# Shaping an antibody against a nucleotide pyrophosphohydrolase

Our target is a nucleotide pyrophosphohydrolase from Bacillota, possibly one domain of it. The site is mostly helical, with a short loop, and mixes hydrophobic and charged side chains. Every structure and binding effect here is a computed prediction; none is a laboratory measurement.

Target sequence: MTNLTFKNYTEYLSEVYLNHKGDMRLFLKLIEEIGEVAEVMHAGSKRNKKELGNELADVIHYTLAIASINGIDIETVILNKDRDASLKYGRENNLTNYINLHKDDIS

Starting antibody Fv: VH: QVQLQQSGAELVKPGASVKLSCKASGYTFTNDVVHWVKQRPGQGLEWIGEILPLFDLYNYNQIFEGKATLTVDKSSTTAYLQLSSLTSEDSAVYYCARYEIFLTAMDYWGQGTSVTVSS VL: DIVMTQSPSSLTVTAGEKVTMTCKSSQSLVLFSDSSKDLTWYQQIPGQPPKLLIYWASKRYSGVPDRFTGSGSGTDFTLTISSVQAEDLAVYYCQNLNTFEFTFGVGTKLELK

Predicted structure:
């Protein structure tokens, strides 16, 4: 079973983009893939689920590539932002609690 | 209606610097990338670099790092290419072009600026 | 670095003939998605700036006659002119787009005689 995490995905991307000199090309690719998502979503009821999934995966790839080349620990950032939002809006549960409660389900 | 108007020909001495301009009109300047391309007489196209005016993001071809500097003036919708420490190898026509993000291509080109480096 | 190899370096043909030129990249232009979107063709008429001809390997830009056809994927791409006209005298450049750099091929010169 594959245990994909943002941590191991960004570690992998740091190797893929090892000699990358800047984030401008990754940013432009990200915008391009967001446009592809919009195009697929524009199809309405004729929307192809597999195609939408592929374009969303591309968006994720370039988002994490930008985080990777900038040395951003994106897992920690996501967990902190979710915790802060939970406190601000009075939510009892947060992403960290969900993960901890369901560890056996996703490992 | 998209137009890229480049500055006039330059005759310069070795070791000097030159700053070329590219005045954009007919589109929202800040939203599209400006590319610069070099072409020596009788030779092919060589990519220099790109700049996105909205965020002042830029990227250079490695061989032009230290030679070329890209800047923009958003208020005048003008992009600039500065070339430093000129040598005869810098004698060329320099083009600016608009890069359209979703086409992933340079769809409008300036007329080119000739730079001649002579002693 | 990606090297773009264009062939032939030049072509001499009679008006009305079909021509095909190729562009090969030293490695796939695709890191994660469809490679056809990373290849562009430009036309440069003598004394003029380049003009966009084909984008996404096979899509004609606005105003480009339908005698121009781009095709290919991966590392091998072609530009075909089904019936060459006098105004097609130019150098044709392919260009890759990837996450690291833009690279032009050296060009294919089309001559009429």
């Amino acid at each position: 079973m594959t245990n994909l995490t943002f941590k191991n995905y960004t570690e992998y991307l740091s190797e893929v983009y090892l000699n990358h000199k800047g984030d401008m090309r990754l940013f432009l690719k990200l915008i391009e893939e967001i446009g592809e998502v919009a195009e697929v979503m524009h199809a309405g009821s004729k929307r192809n689920k597999k195609e939408l999934g592929n374009e969303l995966a591309d968006v994720i790839h370039y988002t994490l590539a930008i985080a990777s080349i900038n040395g951003i620990d994106i897992e920690t950032v996501i967990l902190n932002k979710d915790r802060d939002a939970s406190l601000k809006y009075g939510r009892e549960n947060n992403l960290t609690n969900y993960i901890n409660l369901h560890k056996d389900d996703i490992s | 209606q998209v137009q890229l108007q480049q500055s006039g020909a330059e005759l310069v001495k070795p070791g000097a610097s030159v700053k070329l301009s590219c005045k954009a009109s007919g589109y929202t300047f800040t939203n599209d990338v400006v590319h610069w391309v070099k072409q020596r007489p009788g030779q092919g196209l060589e990519w220099i670099g790109e700049i996105l005016p909205l965020f002042d993001l830029y990227n250079y071809n490695q061989i032009f790092e230290g030679k070329a500097t890209l800047t923009v003036d958003k208020s005048s919708t003008t992009a600039y290419l500065q070339l430093s420490s000129l040598t005869s190898e810098d004698s060329a026509v320099y083009y600016c072009a608009r890069y359209e993000i979703f086409l992933t291509a340079m769809d409008y080109w300036g007329q080119g600026t000739s730079v001649t480096v002579s002693s | 670095d990606i090297v773009m190899t264009q062939s032939p370096s030049s072509l001499t043909v009679t008006a009305g003939e079909k021509v095909t030129m190729t562009c090969k990249s030293s490695q796939s232009l695709v890191l994660f998605s469809d490679s056809s979107k990373d290849l562009t063709w430009y036309q440069q008429i003598p004394g003029q700036p380049p003009k966009l001809l084909i984008y996404w390997a096979s899509k004609r830009y606005s105003g480009v006659p339908d005698r121009f056809t781009g095709s290919g994927s991966g590392t091998d791409f072609t530009l075909t002119i089904s019936s060459v006209q006098a105004e097609d005298l130019a150098v044709y450049y392919c260009q890759n787009l990837n996450t690291f750099e833009f690279t032009f091929g050296v060009g294919t010169k089309l001559e009429l005689k």

Numbering is sequential along each chain. Antibody residues are labelled heavy-chain or light-chain; unlabelled residues are the target's. Each variant is compared with the working design, our best so far.

## Light-chain D38E and F102L

We lengthen an acid in CDR-L1 and remove a ring in CDR-L3. The starting antibody has no reliable pose, so we cannot assign their contacts. Predicted binding is essentially unchanged, the pose remains uncertain, and we keep neither mutation.

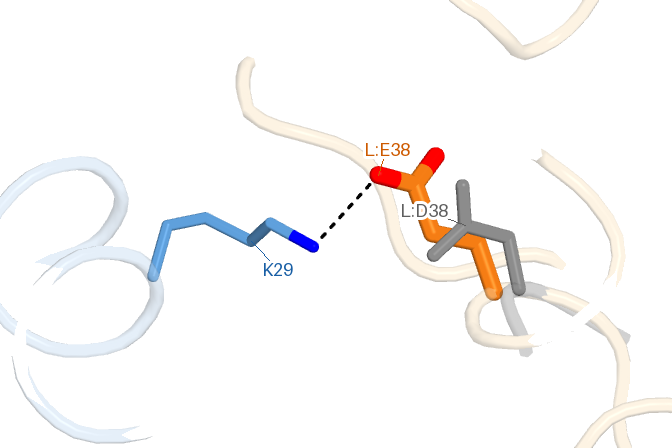
Light-chain D38E near K29, with the old side chain gray, the new one orange and the target blue. Only one of the repeated predictions is pictured each time, with dashes for its possible hydrogen bonds; a bond that most other predictions lack is treated as absent in the text.

## Heavy-chain F102R, light-chain L97D and T99P

These positions lie in CDR-H3 and CDR-L3, again without known contacts. The variant is expected to be a stronger binder and becomes the working design.

A pose emerges. Light-chain D97 forms salt bridges with R25 and K29, plus a backbone hydrogen bond to K29. Light-chain P99 rests against Y17, L26 and K29, while heavy-chain R102 grazes E32 and E39. Complementary charge plausibly helps, though the three mutations share the credit.

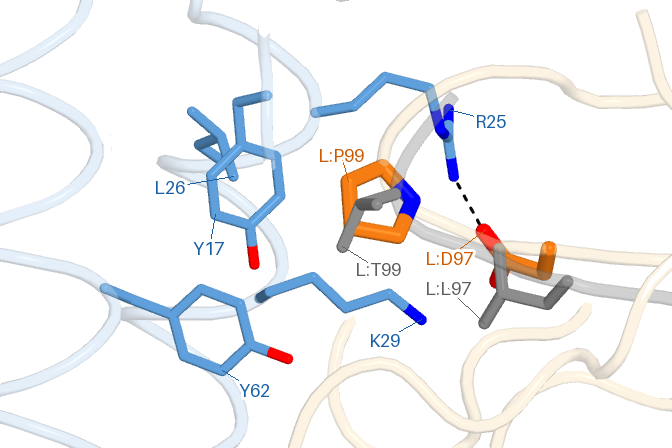
Light-chain T99P and L97D with Y17, R25, L26, K29 and Y62.

## Heavy-chain I101Y and light-chain D97Y

Tyrosines replace that bridging aspartate and a CDR-H3 isoleucine lying against L28, I31 and E32. We expect a much weaker binder. No reliable pose remains, perhaps through lost charge pairing, crowding, or both.

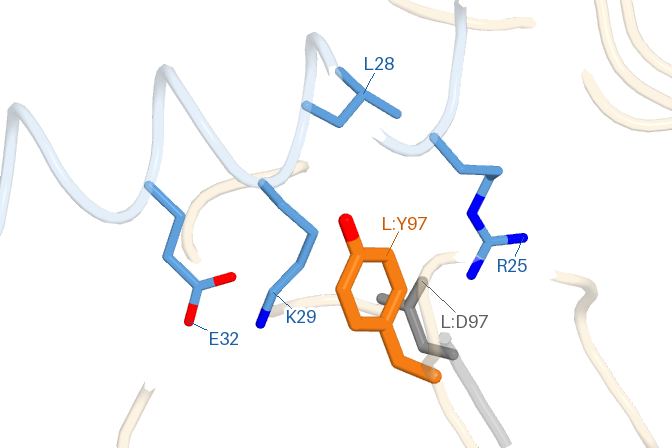
Light-chain D97Y with R25, L28, K29 and E32.

## Heavy-chain L52I, light-chain F32G, K37E and F102Y

Heavy-chain L52, in CDR-H2, touches F27. Light-chain F32 meets D58 and H61, light-chain K37 pairs with E32 and E36, and light-chain F102 contacts R25.

A far weaker binder is predicted, with no dependable pose. Placing glutamate beside two acids is a likely cost, as is removing a ring, but we cannot separate them.

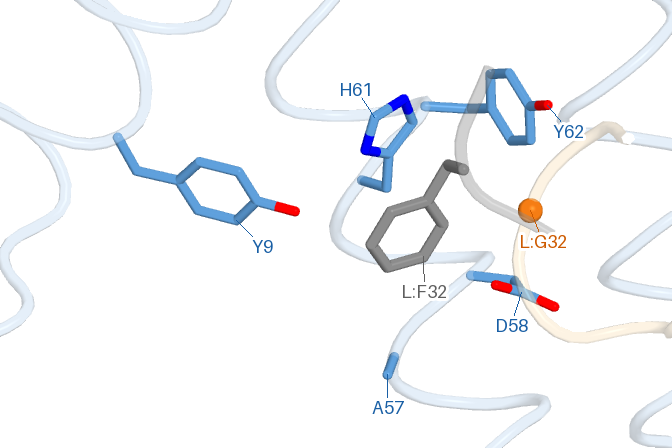
Light-chain F32G, laid onto the earlier pose, with D58, H61 and Y62.

## Heavy-chain R102N, light-chain N98D and F102W

The arginine brushes E32 and E39, the asparagine makes a backbone hydrogen bond with R25, and the phenylalanine leans on R25. This variant is expected to bind much more weakly. Its pose is unresolved, leaving no contacts to explain why.

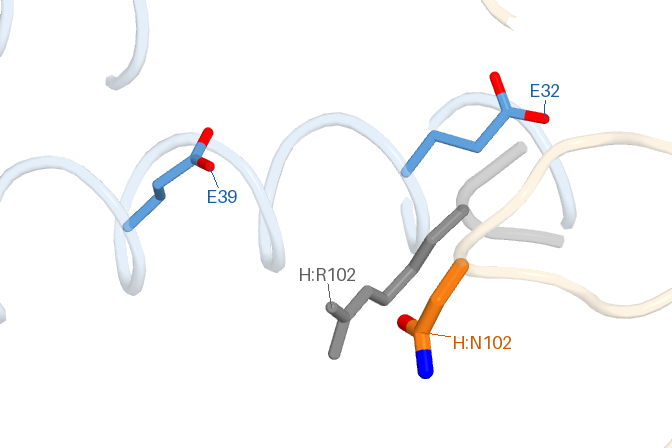
Heavy-chain R102N with E32 and E39.

## Heavy-chain L52F and light-chain F100I

The leucine touches F27, and the CDR-L3 phenylalanine lies against Y17, N19 and H20. The prediction is a stronger binder, so both mutations go forward.

Heavy-chain F52 reaches F27, L28 and I31, while light-chain I100 retains Y17 and N19. Fuller coverage of the hydrophobic helix face may account for the gain.

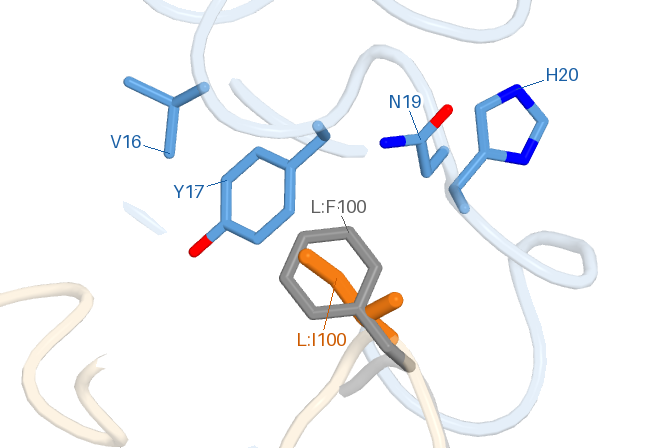
Light-chain F100I with V16, Y17, N19 and H20.

## Light-chain D97N and P99I

The aspartate bridges R25 and K29, and the proline contacts Y17, L26 and K29. Expected binding becomes far weaker.

The isoleucine touches more residues, but the asparagine keeps only a backbone hydrogen bond, to R25. Light-chain D1 also loses its salt bridge with K21. Extra packing apparently cannot replace the charge, or perhaps proline's rigidity.

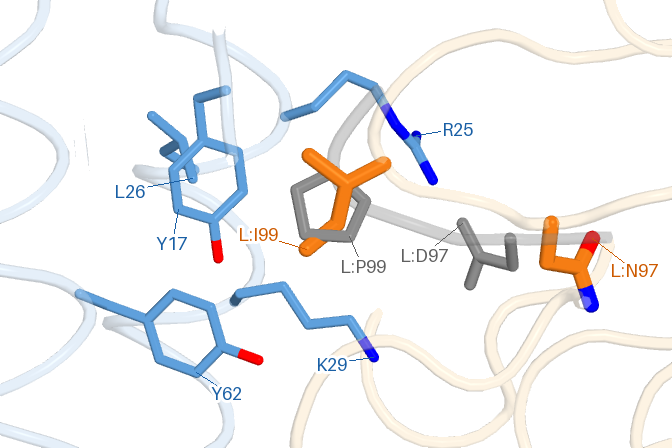
Light-chain P99I and D97N with Y17, R25, L26, K29 and Y62.

## Heavy-chain E100K, light-chain V30W and D38Y

Only light-chain D38 has a steady contact here, a salt bridge with K29. This variant is expected to be a stronger binder and is our new working design.

Light-chain Y38 lies along K29 and hydrogen-bonds to Y62; the other two make no steady contact. With light-chain D97 already pairing with K29, a ring may serve better than another acid, although this mutation is not isolated.

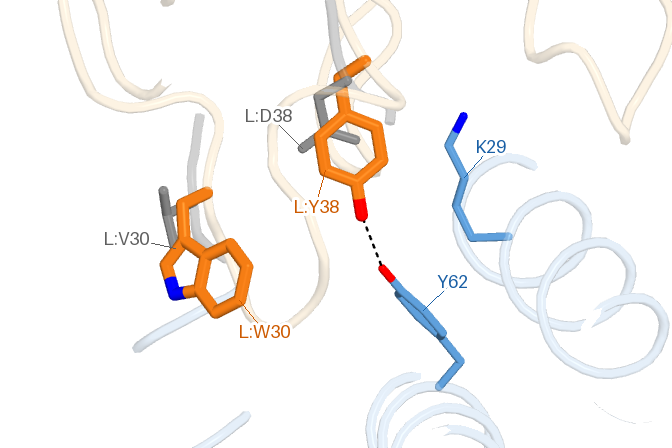
Light-chain D38Y and V30W with K29 and Y62.

## Heavy-chain L54E and F55Y, light-chain L31D

Heavy-chain F55, in CDR-H2, rests on F27, and neither leucine steadily touches the target. Predicted binding stays about level, so the working design stands. The tyrosine preserves the F27 contact, and neither acid finds a partner.

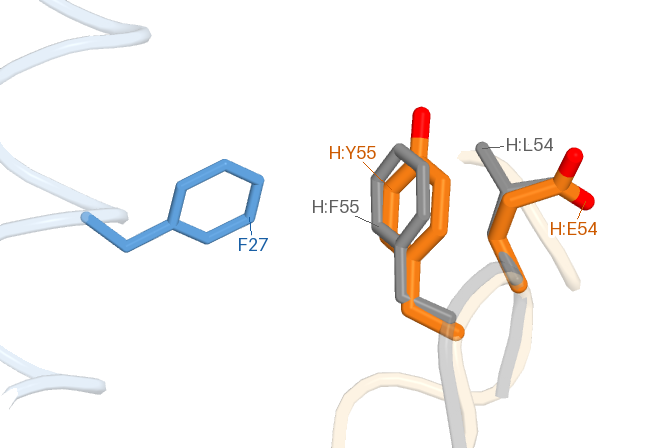
Heavy-chain F55Y and L54E with F27.

## Light-chain D97L, I100F and F102Y

Within CDR-L3, the aspartate holds R25 and K29, the isoleucine touches Y17, and the phenylalanine meets R25. We expect a far weaker binder. The pose becomes unreliable, plausibly because leucine cannot pair with either positive charge.

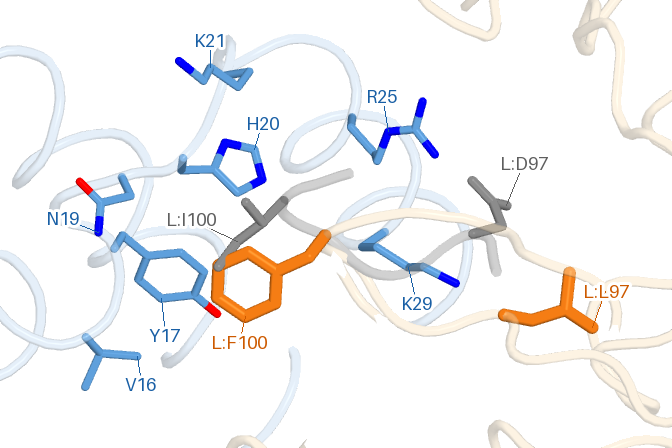
Light-chain I100F and D97L with Y17, H20, R25 and K29.

## Heavy-chain L57I and T104I, light-chain Y38F and D97T

Heavy-chain L57 covers M24 and F27, and heavy-chain T104 skims K29 and E32. Light-chain Y38 engages K29 and Y62, while light-chain D97 makes its salt bridges. The variant is predicted to bind much more weakly.

The heavy-chain contacts change little. Light-chain F38, however, lacks the hydroxyl for Y62, and light-chain T97 has no steady contact, which points to lost polar interactions.

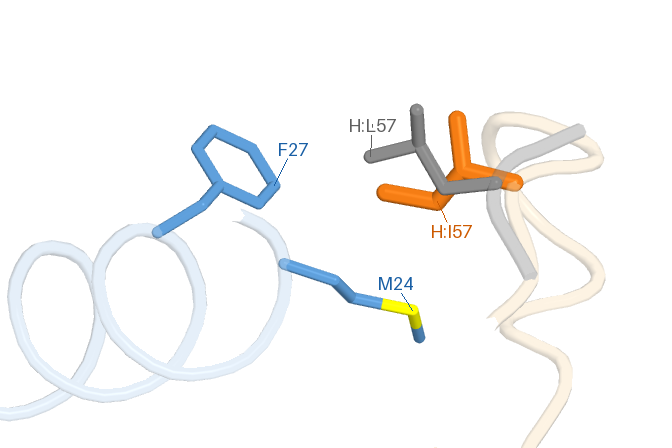
Heavy-chain L57I with M24 and F27.

## Heavy-chain F55M, N59D and I101A

The old residues contact, respectively, F27, M24, and the patch of L28, I31 and E32. A weaker binder is expected.

Methionine keeps F27, but aspartate only grazes the target and alanine retains just I31. Thinner packing probably contributes, along with salt bridges lost at K21 and E36, despite some gains elsewhere.

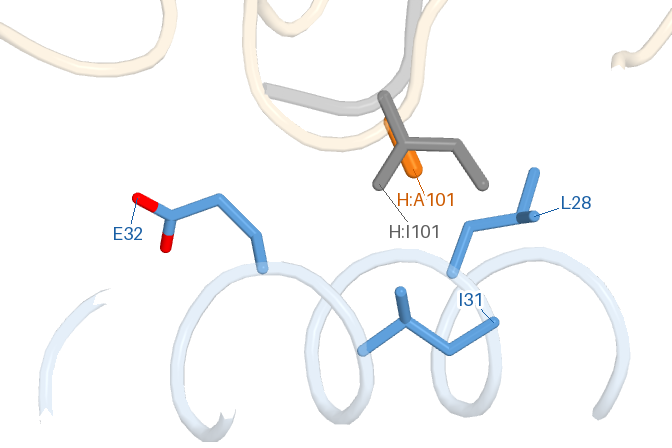
Heavy-chain I101A with L28, I31 and E32.

## Heavy-chain I51E, light-chain L31D and D97V

The isoleucine brushes M24, the leucine has no steady partner, and the aspartate bridges R25 and K29. Here we expect a much weaker binder.

Light-chain D31 gains a hydrogen bond to Y62, but the glutamate makes no steady contact and valine merely grazes R25. Losing the salt bridges again looks costly.

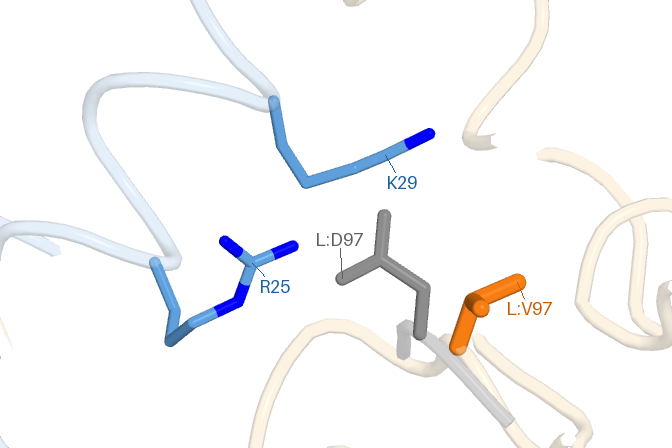
Light-chain D97V with R25 and K29.

## Heavy-chain I101L and R102L, light-chain N98L

The isoleucine covers L28, I31 and E32. The arginine now lies against G35 and pairs with E39, and the asparagine makes its backbone bond with R25. The variant is expected to be a weaker binder.

That bond survives, but heavy-chain L101 sits loosely and heavy-chain L102 touches E39 without a salt bridge. Both shape and charge may matter.

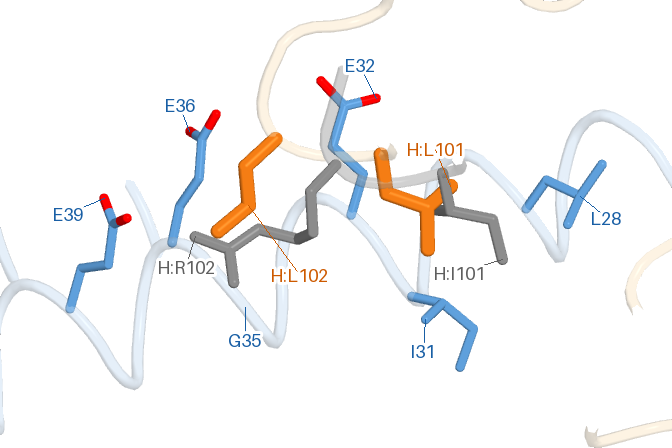
Heavy-chain R102L and I101L with L28, I31, E32, G35 and E39.

## Heavy-chain R102L, light-chain F32L, S33T and F102Y

The arginine pairs with E39. Light-chain F32 covers A57, D58 and H61, light-chain S33 skims D58 and Y62, and light-chain F102 meets R25. Weaker binding is predicted.

The tyrosine keeps R25, but heavy-chain L102 shifts to E32 and light-chain L32 loses steady contact. The missing salt bridge and ring are the likeliest costs.

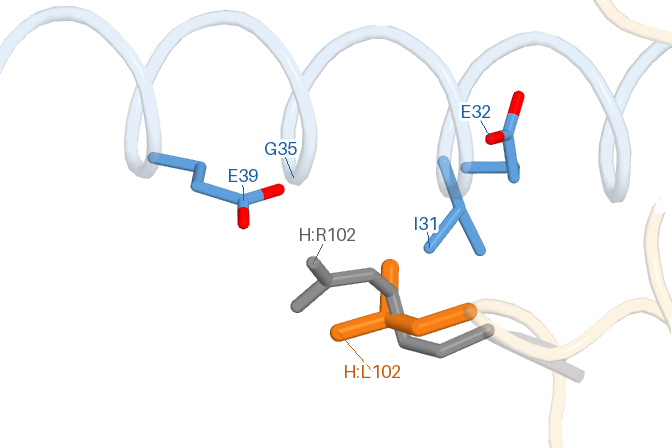
Heavy-chain R102L with I31, E32, G35 and E39.

## Heavy-chain N31D and F55Y, light-chain L31D and F102L

Neither position 31, each in its chain's first CDR, has a steady contact. Heavy-chain F55 touches F27, and light-chain F102 touches R25. We expect a stronger binder and carry all four mutations forward.

The tyrosine keeps F27, the leucine only brushes R25, and the aspartates stay unpaired. Heavy-chain N59 gains a hydrogen bond to the K21 backbone, but the contacts do not clearly explain the improvement.

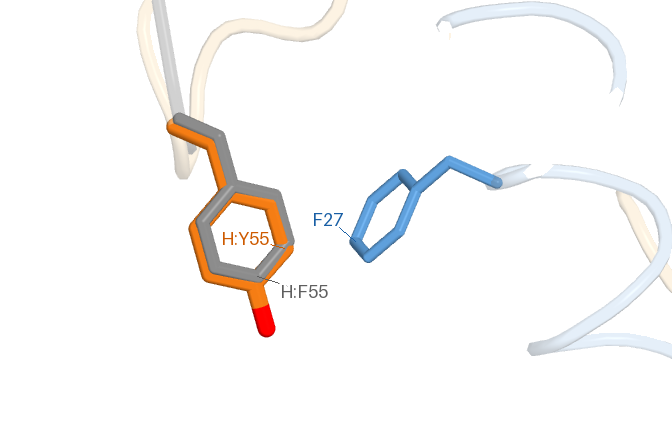
Heavy-chain F55Y with F27.

## Heavy-chain R102Y, light-chain F32E and P99F

The arginine pairs with E39, the phenylalanine rests on H61, and the proline fits against Y17, K29 and Y62. This variant is expected to be a far weaker binder.

Tyrosine loses the salt bridge, glutamate finds no steady partner, and light-chain F99 moves to H20. Bonds to K21 and K29 disappear elsewhere, suggesting a wider disturbance.

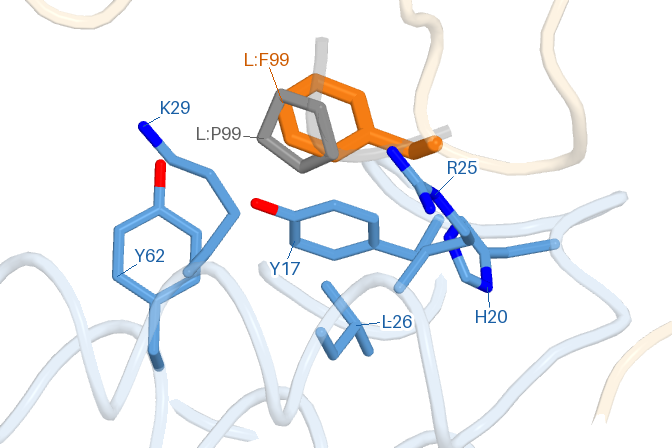
Light-chain P99F with Y17, H20, K29 and Y62.

## What this target wants

The best design carries heavy-chain N31D, L52F, F55Y, E100K and F102R, with light-chain V30W, L31D, D38Y, L97D, T99P, F100I and F102L. It is expected to be a far stronger binder than the start, with a moderately confident interface.

Its sequence: VH: QVQLQQSGAELVKPGASVKLSCKASGYTFTDDVVHWVKQRPGQGLEWIGEIFPLYDLYNYNQIFEGKATLTVDKSSTTAYLQLSSLTSEDSAVYYCARYKIRLTAMDYWGQGTSVTVSS VL: DIVMTQSPSSLTVTAGEKVTMTCKSSQSLWDFSDSSKYLTWYQQIPGQPPKLLIYWASKRYSGVPDRFTGSGSGTDFTLTISSVQAEDLAVYYCQNDNPIELTFGVGTKLELK

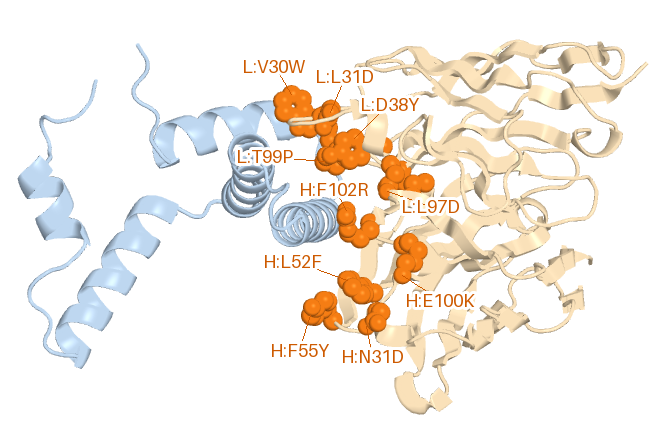
The whole complex, with the target pale blue, the antibody pale orange and mutated side chains as orange spheres.

The predictions favor matched charges. Light-chain D97 pairs with R25 and K29, and every variant replacing it is predicted to be far weaker, though each carries other mutations. Heavy-chain E50 also meets R25, while light-chain K37 and heavy-chain R102 face the acidic run of E32, E33, E36 and E39.

They also favor hydrophobic cover over M24, F27, L28 and I31, supplied by heavy-chain F52, Y55, L57 and I101. Light-chain P99 and I100 suit Y17, light-chain W30 and F32 rest on H61, and light-chain Y38 offers Y62 a hydroxyl.

On this evidence, avoid neutralizing or reversing those charges, reshaping heavy-chain I101 or light-chain P99, and removing the light-chain F32 ring.